# Antibody swaps against a nucleoredoxin-like protein

An arginine projects from a helix of nucleoredoxin-like protein 2 (isoform X2) of Dinothrombium tinctorium and meets both chains of the starting antibody Fv.

Target: MDLIENIQLVRKDGTQVSSSEVFSKQLIGFYFGAGWCAPCRIFTTLLADAYNQIKRDGHEFEIIYVSSDQNVQKFQSYFSELHGDWLAIPFRHEAIKALRQRFRIKGVPVLVIIRTDGTVITDEGRADIQAKGVHAFEHWISQAK

Starting antibody: VH: EVQLVESGGGLVQPKGSLKLSCAASGFTFSFYVMNWVRQAPGKGLEWVARIRPKEQGYVTYYADSVKDRFTISRDDSQSMLYLQMNNLKTEDTAMYYCVRGNSPYWGQGTSVTVSS VL: DIQMTQSPASLSASVGETVTITCRASGNIGNELAWFQQKQGKSPQLLVYNANILMDGVPSRFSGSGSGTQYSLKINSLQPEDFGSYYCQHSYTFSLTFGGGTKLEIK

Predicted structure:
């Protein structure tokens, strides 16, 4: 996935992770959201629960938060308080705009599921999580070729 | 209801060969990364090998201690995991466990003894 | 690959005591750390995953903590059924790397 190549992704505690460490996963989820968005705050909790159980089941899944938060303080507060132990694009990094353009993002929340080779599995990941919870991952894998 | 049942263990002489099997049920086997983990008598747990699902090209990984002697493989149509063990050494004596993914589900194990 | 150093190798404690087992990773493992309990003659059982989340059915006297390279399993108010061996394990890389284990004997 070339759009995030050579980016230092961030954890909730502010430590950095090279984007190359994400490329070994089975699937990656780009989560487009913002703390000012009430539906995002609800969905984030559901996504965190499903994420934890997907990883418990032994699946290699990573989520990368792509923030539309208003400032870095709101980004940090929202990410640290409600998100799972996944990763984020650094606040206002140029990749955020590039990712929105690539996936034609018009609003939030949106969860886009991809293979690490860049193949898009679905842009309806939010609906899948809401309907299937932990079983969303097996649904996505069954659609991969 | 996830079940992993290992078989094929036994007594074998050094430099011999043995093939272990793991029958999986209660889940869609083809979706999961699978592993072999072993435990020598009275010792700790040691990861042996890993195989990724078809969508990741069935890529395999091995512990240095078994590299070039052991081959992990899978048959998704039969929900079977295999470990072909060649050129066996006495230090390969262990209980061998079939493990799904990052270790939430383990089989009961099959015992391998390598002895003259 | 990232190594796990677990300590202590053995531990003797009385019922009702509190014990702590530690694991140090040679590199940051992003909270992809699990704790297992193994009773004599049985397969290992997952207690804690993602560093601090208890499996369903695990008593609340067990807790996991830590981040980065330092992780701990704490057992409050030890019970007779808690004796056995404990292993930490990371899944951050391509392998399932285990710590050396801690044998917990109730005295």
């Amino acid at each position: 996935m070339d759009l995030i190549e050579n980016i230092q992704l961030v954890r909730k505690d502010g430590t950095q992770v090279s984007s190359s460490e994400v490329f070994s996963k089975q699937l990656i989820g780009f989560y487009f959201g913002a703390g000012w968005c009430a539906p995002c705050r609800i969905f984030t909790t559901l996504l965190a629960d499903a994420y934890n159980q997907i990883k418990r089941d032994g699946h290699e899944f990573e989520i990368i938060y792509v923030s539309s938060d208003q400032n870095v303080q709101k980004f940090q507060s929202y990410f640290s308080e409600l998100h799972g132990d996944w990763l984020a694009i650094p606040f206002r990094h140029e990749a955020i705009k590039a990712l929105r353009q690539r996936f034609r993002i018009k609003g939030v929340p949106v969860l886009v599921i991809i293979r690490t080779d860049g193949t898009v599995i679905t842009d309806e990941g939010r609906a899948d999580i809401q309907a299937k919870g932990v079983h969303a991952f097996e649904h996505w894998i069954s659609q991969a070729k | 209801e996830v079940q992993l049942v290992e078989s094929g263990g036994g007594l074998v002489q050094p430099k011999g060969s043995l093939k272990l099997s793991c029958a999986a049920s209660g889940f869609t086997f083809s979706f999961y990364v699978m592993n072999w983990v072993r435990q020598a008598p009275g010792k700790g747990l040691e990861w042996v090998a890993r195989i990724r699902p078809k969508e990741q090209g069935y890529v395999t990984y091995y512990a240095d201690s078994v590299k070039d002697r052991f081959t992990i493989s899978r048959d998704d149509s039969q929900s079977m995991l295999y470990l072909q063990m060649n050129n066996l050494k006495t230090e390969d004596t262990a209980m061998y466990y079939c493990v799904r993914g990052n270790s939430p589900y383990w089989g009961q194990g099959t015992s391998v003894t390598v002895s003259s | 690959d990232i190594q796990m150093t677990q300590s202590p190798a053995s531990l003797s404690a009385s019922v009702g005591e509190t014990v702590t087992i530690t694991c140090r990773a040679s590199g940051n493992i992003g909270n992809e750390l699990a704790w297992f309990q193994q009773k004599q003659g049985k397969s290992p059982q997952l207690l804690v995953y993602n560093a601090n989340i208890l499996m369903d059915g695990v008593p609340s006297r067990f807790s996991g903590s830590g981040s980065g390279t330092q992780y701990s399993l704490k057992i409050n108010s030890l019970q007779p059924e808690d004796f056995g061996s404990y292993y930490c394990q990371h899944s951050y890389t391509f392998s399932l790397t285990f710590g050396g284990g801690t044998k917990l004997e109730i005295k």

All structures and binding effects here are computed predictions, not laboratory measurements. HC and LC mark heavy- and light-chain residues, numbered sequentially along each chain; unmarked residues belong to the target. Each step is compared with the parent sequence, the best design so far.

1. What follows from HC Q56→H with LC N31→H? The glutamine hydrogen-bonds to the K25 backbone and rests against Q26; the asparagine grazes D85. Predicted binding is about unchanged, so the parent sequence stays. LC H31 gains a hydrogen bond to D85, perhaps offset by losses that include the K25 bond and HC R50's salt bridge to E60.

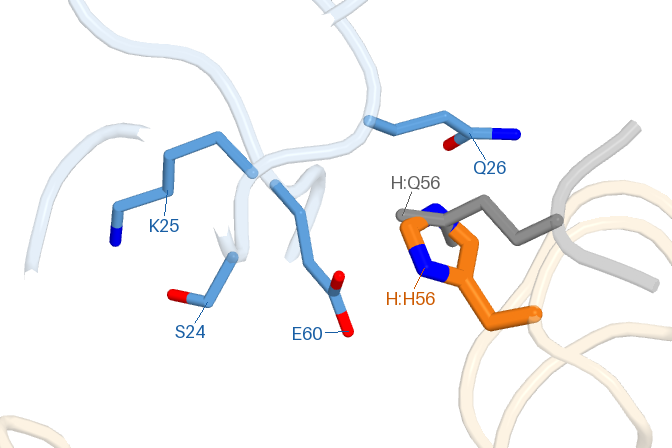
HC Q56→H beside S24, K25, Q26 and E60, with the old side chain gray, the new orange and target residues blue. The close-ups each come from a single predicted structure, whose polar contacts are dashed; the text follows the consensus of the predictions, so the two can differ.

2. How does HC G101→T fare with LC N28→E? The glycine brushes G58, and the asparagine hydrogen-bonds to R11. The predicted loss is large. No reliable pose emerges, so contacts cannot explain it.

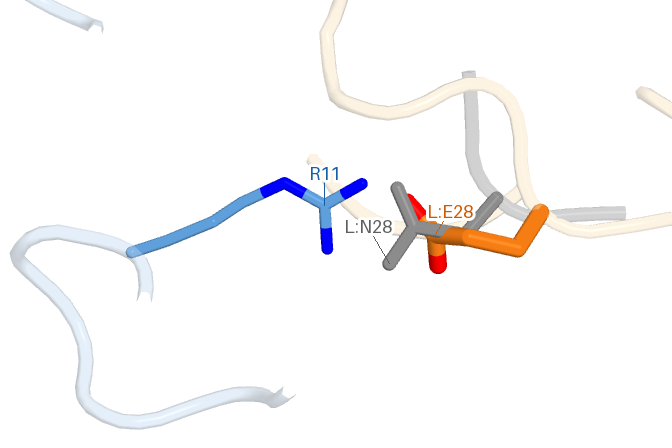
LC N28→E near R11, laid onto the parent's pose.

3. What about LC N28→I with LC E32→R? The asparagine bonds to R11, while the glutamate forms salt bridges with K25 and K55. The pair is expected to hurt badly. The pose is uncertain, though an arginine facing two lysines would plausibly be repelled.

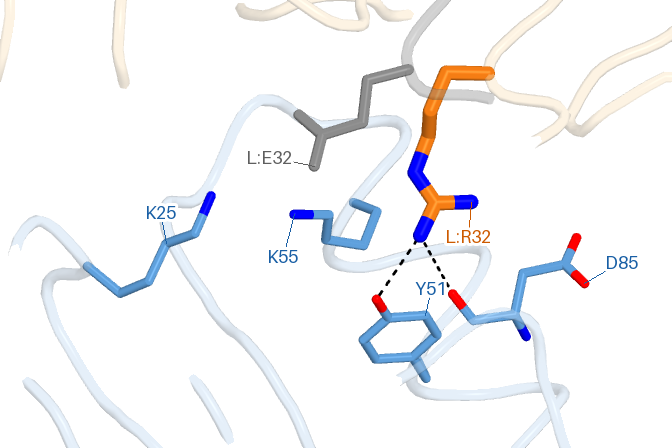
LC E32→R with K25, Y51, K55 and D85.

4. What does LC N28→Y do alone, replacing that same partner of R11? It is predicted to impair binding. The tyrosine lies against R11, T15 and V17 and hydrogen-bonds to T15, but HC Q56 loses its K25 bond. Accommodating the ring may shift the antibody.

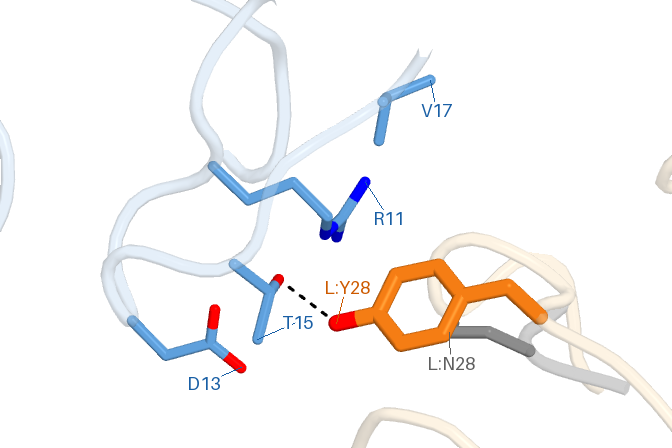
LC N28→Y among R11, D13, T15 and V17.

5. How does HC P104→S affect CDR-H3, where proline sits against R56 and D57? This is a predicted gain, and the swap is kept. Serine still touches R56, as LC L46 now does, while HC N102 bonds to the K55 backbone and HC Q56 to E60. Some CDR-H1 contacts lapse, but removing proline's constraint may let CDR-H3 settle better.

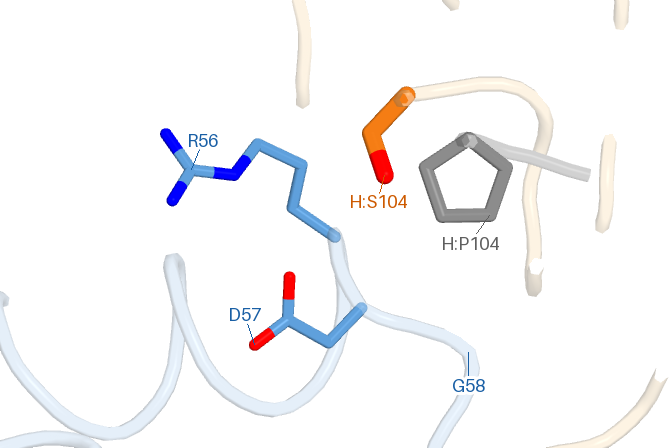
HC P104→S beside R56, D57 and G58.

6. What happens with HC E55→S and HC Q56→L? The glutamate now pairs with K145; the glutamine touches Q26 and bonds to E60. The variant is a better predicted binder, and both swaps carry forward. Serine hydrogen-bonds to Q26, and leucine lies against Q26 and E60. A small polar group beside a nonpolar one may suit this loop, though their contributions cannot be separated.

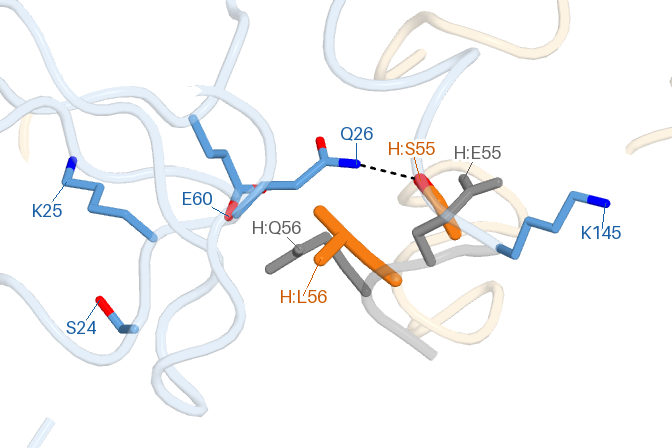
HC E55→S and HC Q56→L with S24, K25, Q26, E60 and K145.

7. What do two arginines, HC G101→R and LC N28→R, bring? The glycine skims D57 and G58, and the asparagine leans on R11. They are predicted to impair binding severely. No dependable pose results; crowding in CDR-H3 and repulsion from R11 are both possible.

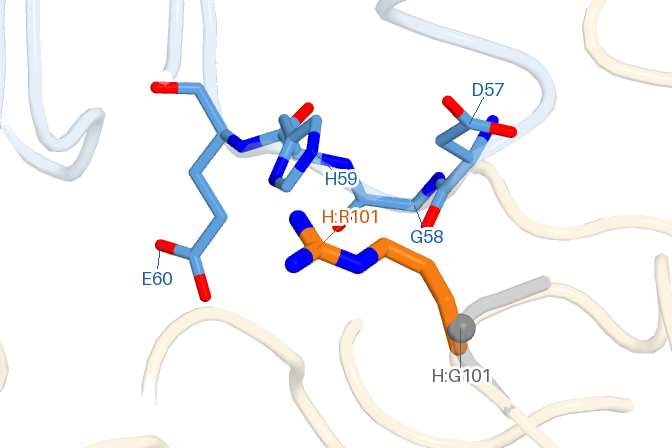
HC G101→R on the parent's pose, near D57, G58, H59 and E60.

8. How do HC S55→H and LC Y49→F compare? The serine bonds to Q26, and the framework tyrosine contacts N52 and R56. The result is a poorer predicted binder. Phenylalanine keeps both contacts, whereas histidine touches Q26 without bonding. That missing bond may matter, although the tyrosine's hydroxyl disappears too.

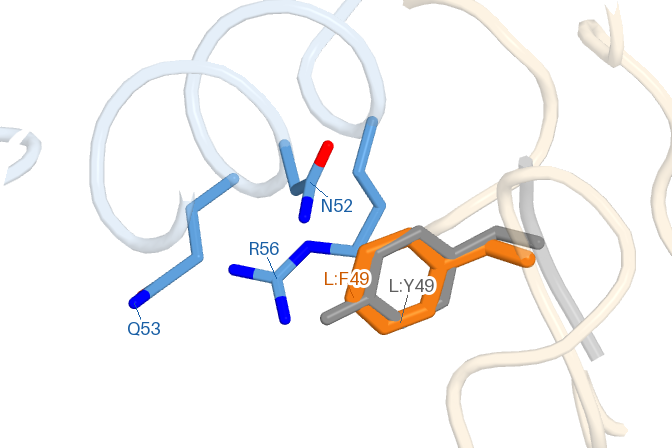
LC Y49→F against N52, Q53 and R56.

9. What comes of HC F31→T, where the ring covers E138 and I141? The swap is expected to hurt. Threonine reaches only I141, suggesting that this helix favors a broader side chain.

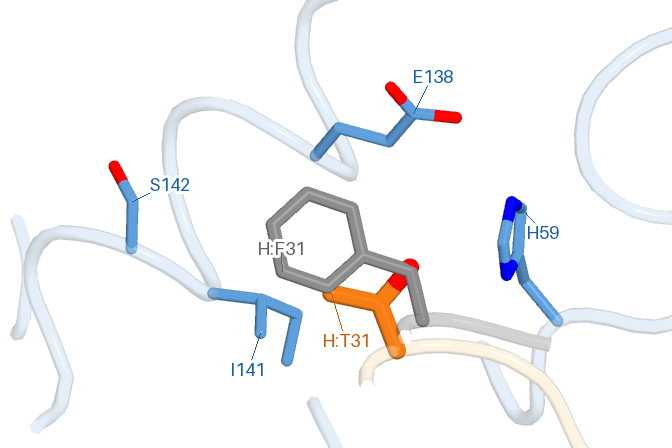
HC F31→T with H59, E138, I141 and S142.

10. Where do HC S104→V and LC G30→Y lead? In the parent sequence, the serine only grazes R56 and D57, and the glycine R11 and D85. Together they are predicted to improve binding, and both are kept. Valine settles against R56 and tyrosine against R11. Arginine offers a hydrocarbon stem and a flat tip, so either swap may help by covering such surfaces.

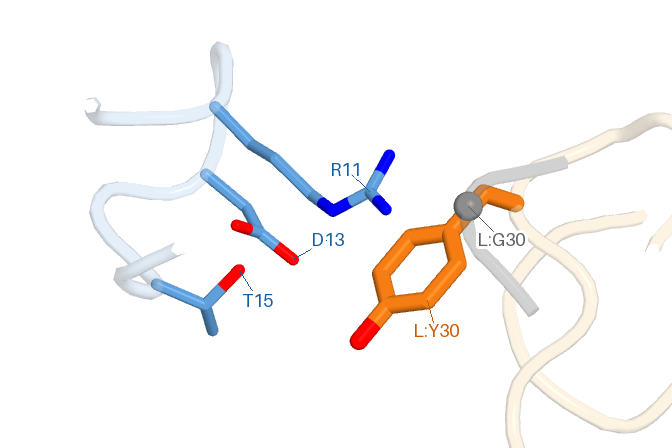
LC G30→Y near R11, D13 and T15.

11. What is the effect of HC Y32→S with HC N102→H? The tyrosine contacts H59 and hydrogen-bonds to E138; the asparagine bonds to the K55 backbone and touches G58. A large predicted loss follows. Histidine preserves the asparagine's contacts, but serine makes no lasting ones, and HC R100's salt bridge moves from D57 to E138. The missing ring is the likelier cause, though unproven.

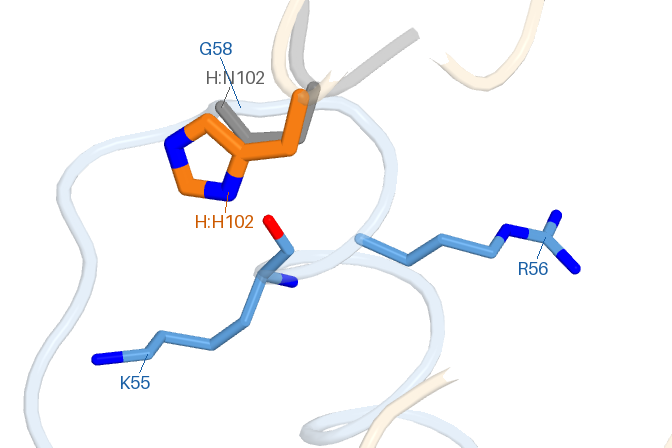
HC N102→H beside K55, R56 and G58.

12. What of HC N102→D with LC Y49→W? The asparagine meets K55 and G58, while the tyrosine spans N52, Q53 and R56. This is a far poorer predicted binder. With no trustworthy pose, the effects of added charge and added bulk remain unresolved.

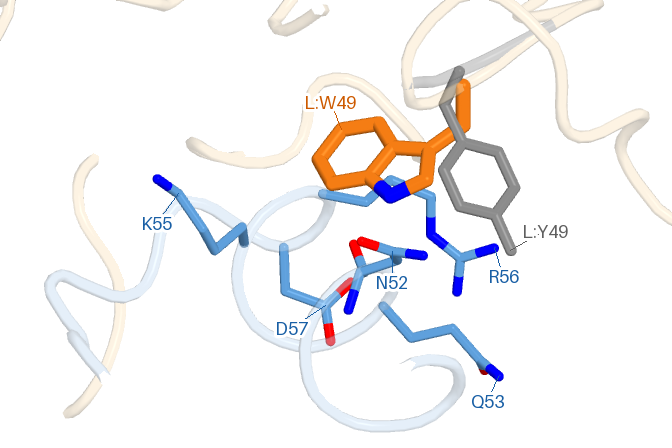
LC Y49→W on the parent's pose, with N52, Q53, K55, R56 and D57.

13. How does HC G101→N fare alone, where glycine lightly touches D57 and G58? It is expected to hurt greatly. The antibody cannot be placed reliably, as with threonine and arginine here. The loop may need glycine's small size or backbone freedom.

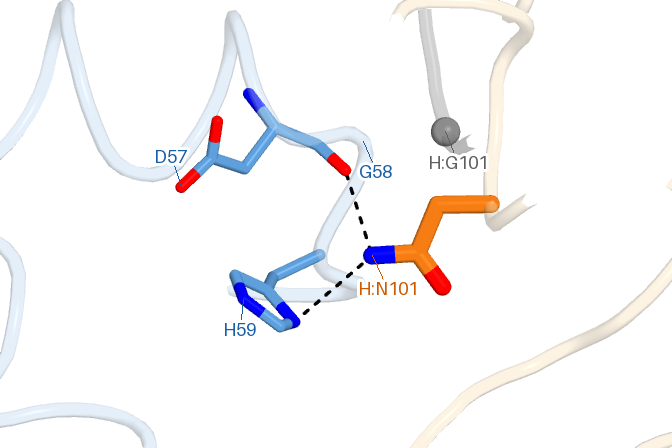
HC G101→N near D57, G58 and H59.

14. What does HC L56→W do where leucine rests on Q26 and E60? The predicted loss is steep. Tryptophan contacts S24, K25 and Q26 but leaves E60, and LC Y92 loses its bond to R11. The large ring may nudge the whole antibody out of position.

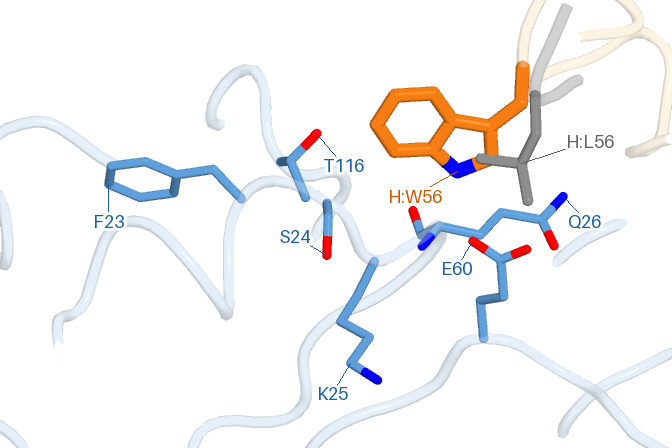
HC L56→W with F23, S24, K25, Q26, E60 and T116.

15. What follows from LC Y30→K with LC E32→F? The tyrosine covers R11, and the glutamate forms a salt bridge with K55. They are predicted to impair binding sharply. Lysine puts a positive charge beside R11, and phenylalanine touches K55 without balancing its charge. Hydrogen bonds to D85 and R11 also vanish. Both swaps probably suit these basic residues poorly.

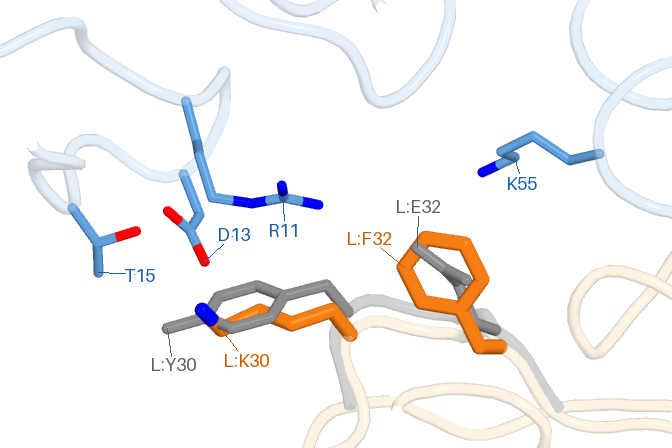
LC Y30→K and LC E32→F with R11, D13, T15 and K55.

16. How do HC Y32→V and LC Y49→N play out? The first tyrosine meets H59 and E138, the second N52, Q53 and R56. The variant is a much poorer predicted binder. Valine scarcely reaches H59, while asparagine bonds to R56 and the N52 backbone. New hydrogen bonds apparently cannot replace what the two rings provide.

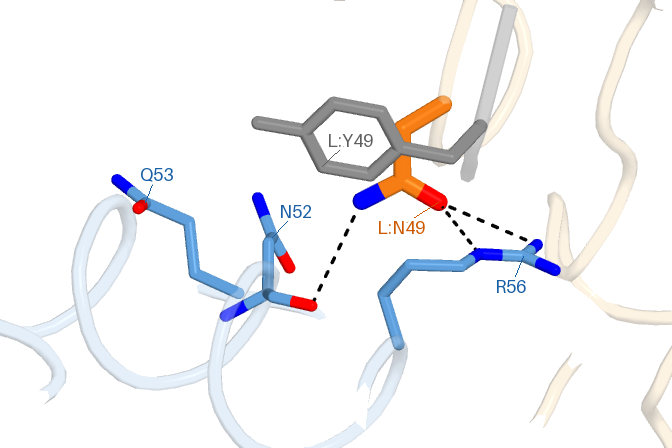
LC Y49→N beside N52, Q53 and R56.

17. What about LC F94→L, where phenylalanine has no lasting target contact? Predicted binding holds about level, and the parent sequence stays. Leucine only brushes E60, so the position seems peripheral.

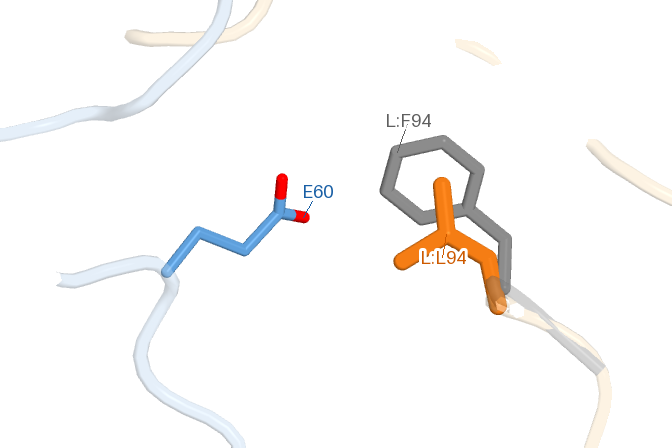
LC F94→L near E60.

The best design comes from step 10 and is a far better predicted binder than the start, with a confidently modelled interface. It carries HC E55→S, HC Q56→L, HC P104→V (by way of serine) and LC G30→Y.

Final antibody: VH: EVQLVESGGGLVQPKGSLKLSCAASGFTFSFYVMNWVRQAPGKGLEWVARIRPKSLGYVTYYADSVKDRFTISRDDSQSMLYLQMNNLKTEDTAMYYCVRGNSVYWGQGTSVTVSS VL: DIQMTQSPASLSASVGETVTITCRASGNIYNELAWFQQKQGKSPQLLVYNANILMDGVPSRFSGSGSGTQYSLKINSLQPEDFGSYYCQHSYTFSLTFGGGTKLEIK

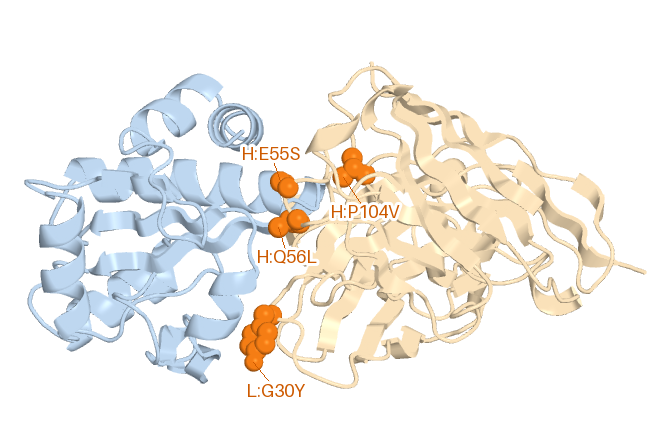
The final complex, with the target pale blue, the antibody pale orange and side chains that differ from the start as orange spheres.

The predictions favor covering the target's arginines with uncharged side chains: HC V104 and LC Y49 at R56, and LC Y30 at R11. They favor aromatic rings at HC F31 and HC Y32 against the E138 helix, and a small hydrogen-bonding HC S55 with a medium nonpolar HC L56 at Q26. Opposite charges pair LC E32 with K55, HC R52 with E60 and HC R100 with D57, while HC N102 holds the K55 backbone. Several of these preferences rest on paired swaps or on modelled contacts alone.

The predictions argue against replacing HC G101, shrinking the CDR-H1 rings, enlarging HC L56 to tryptophan, or placing positive charge opposite R11 or K55.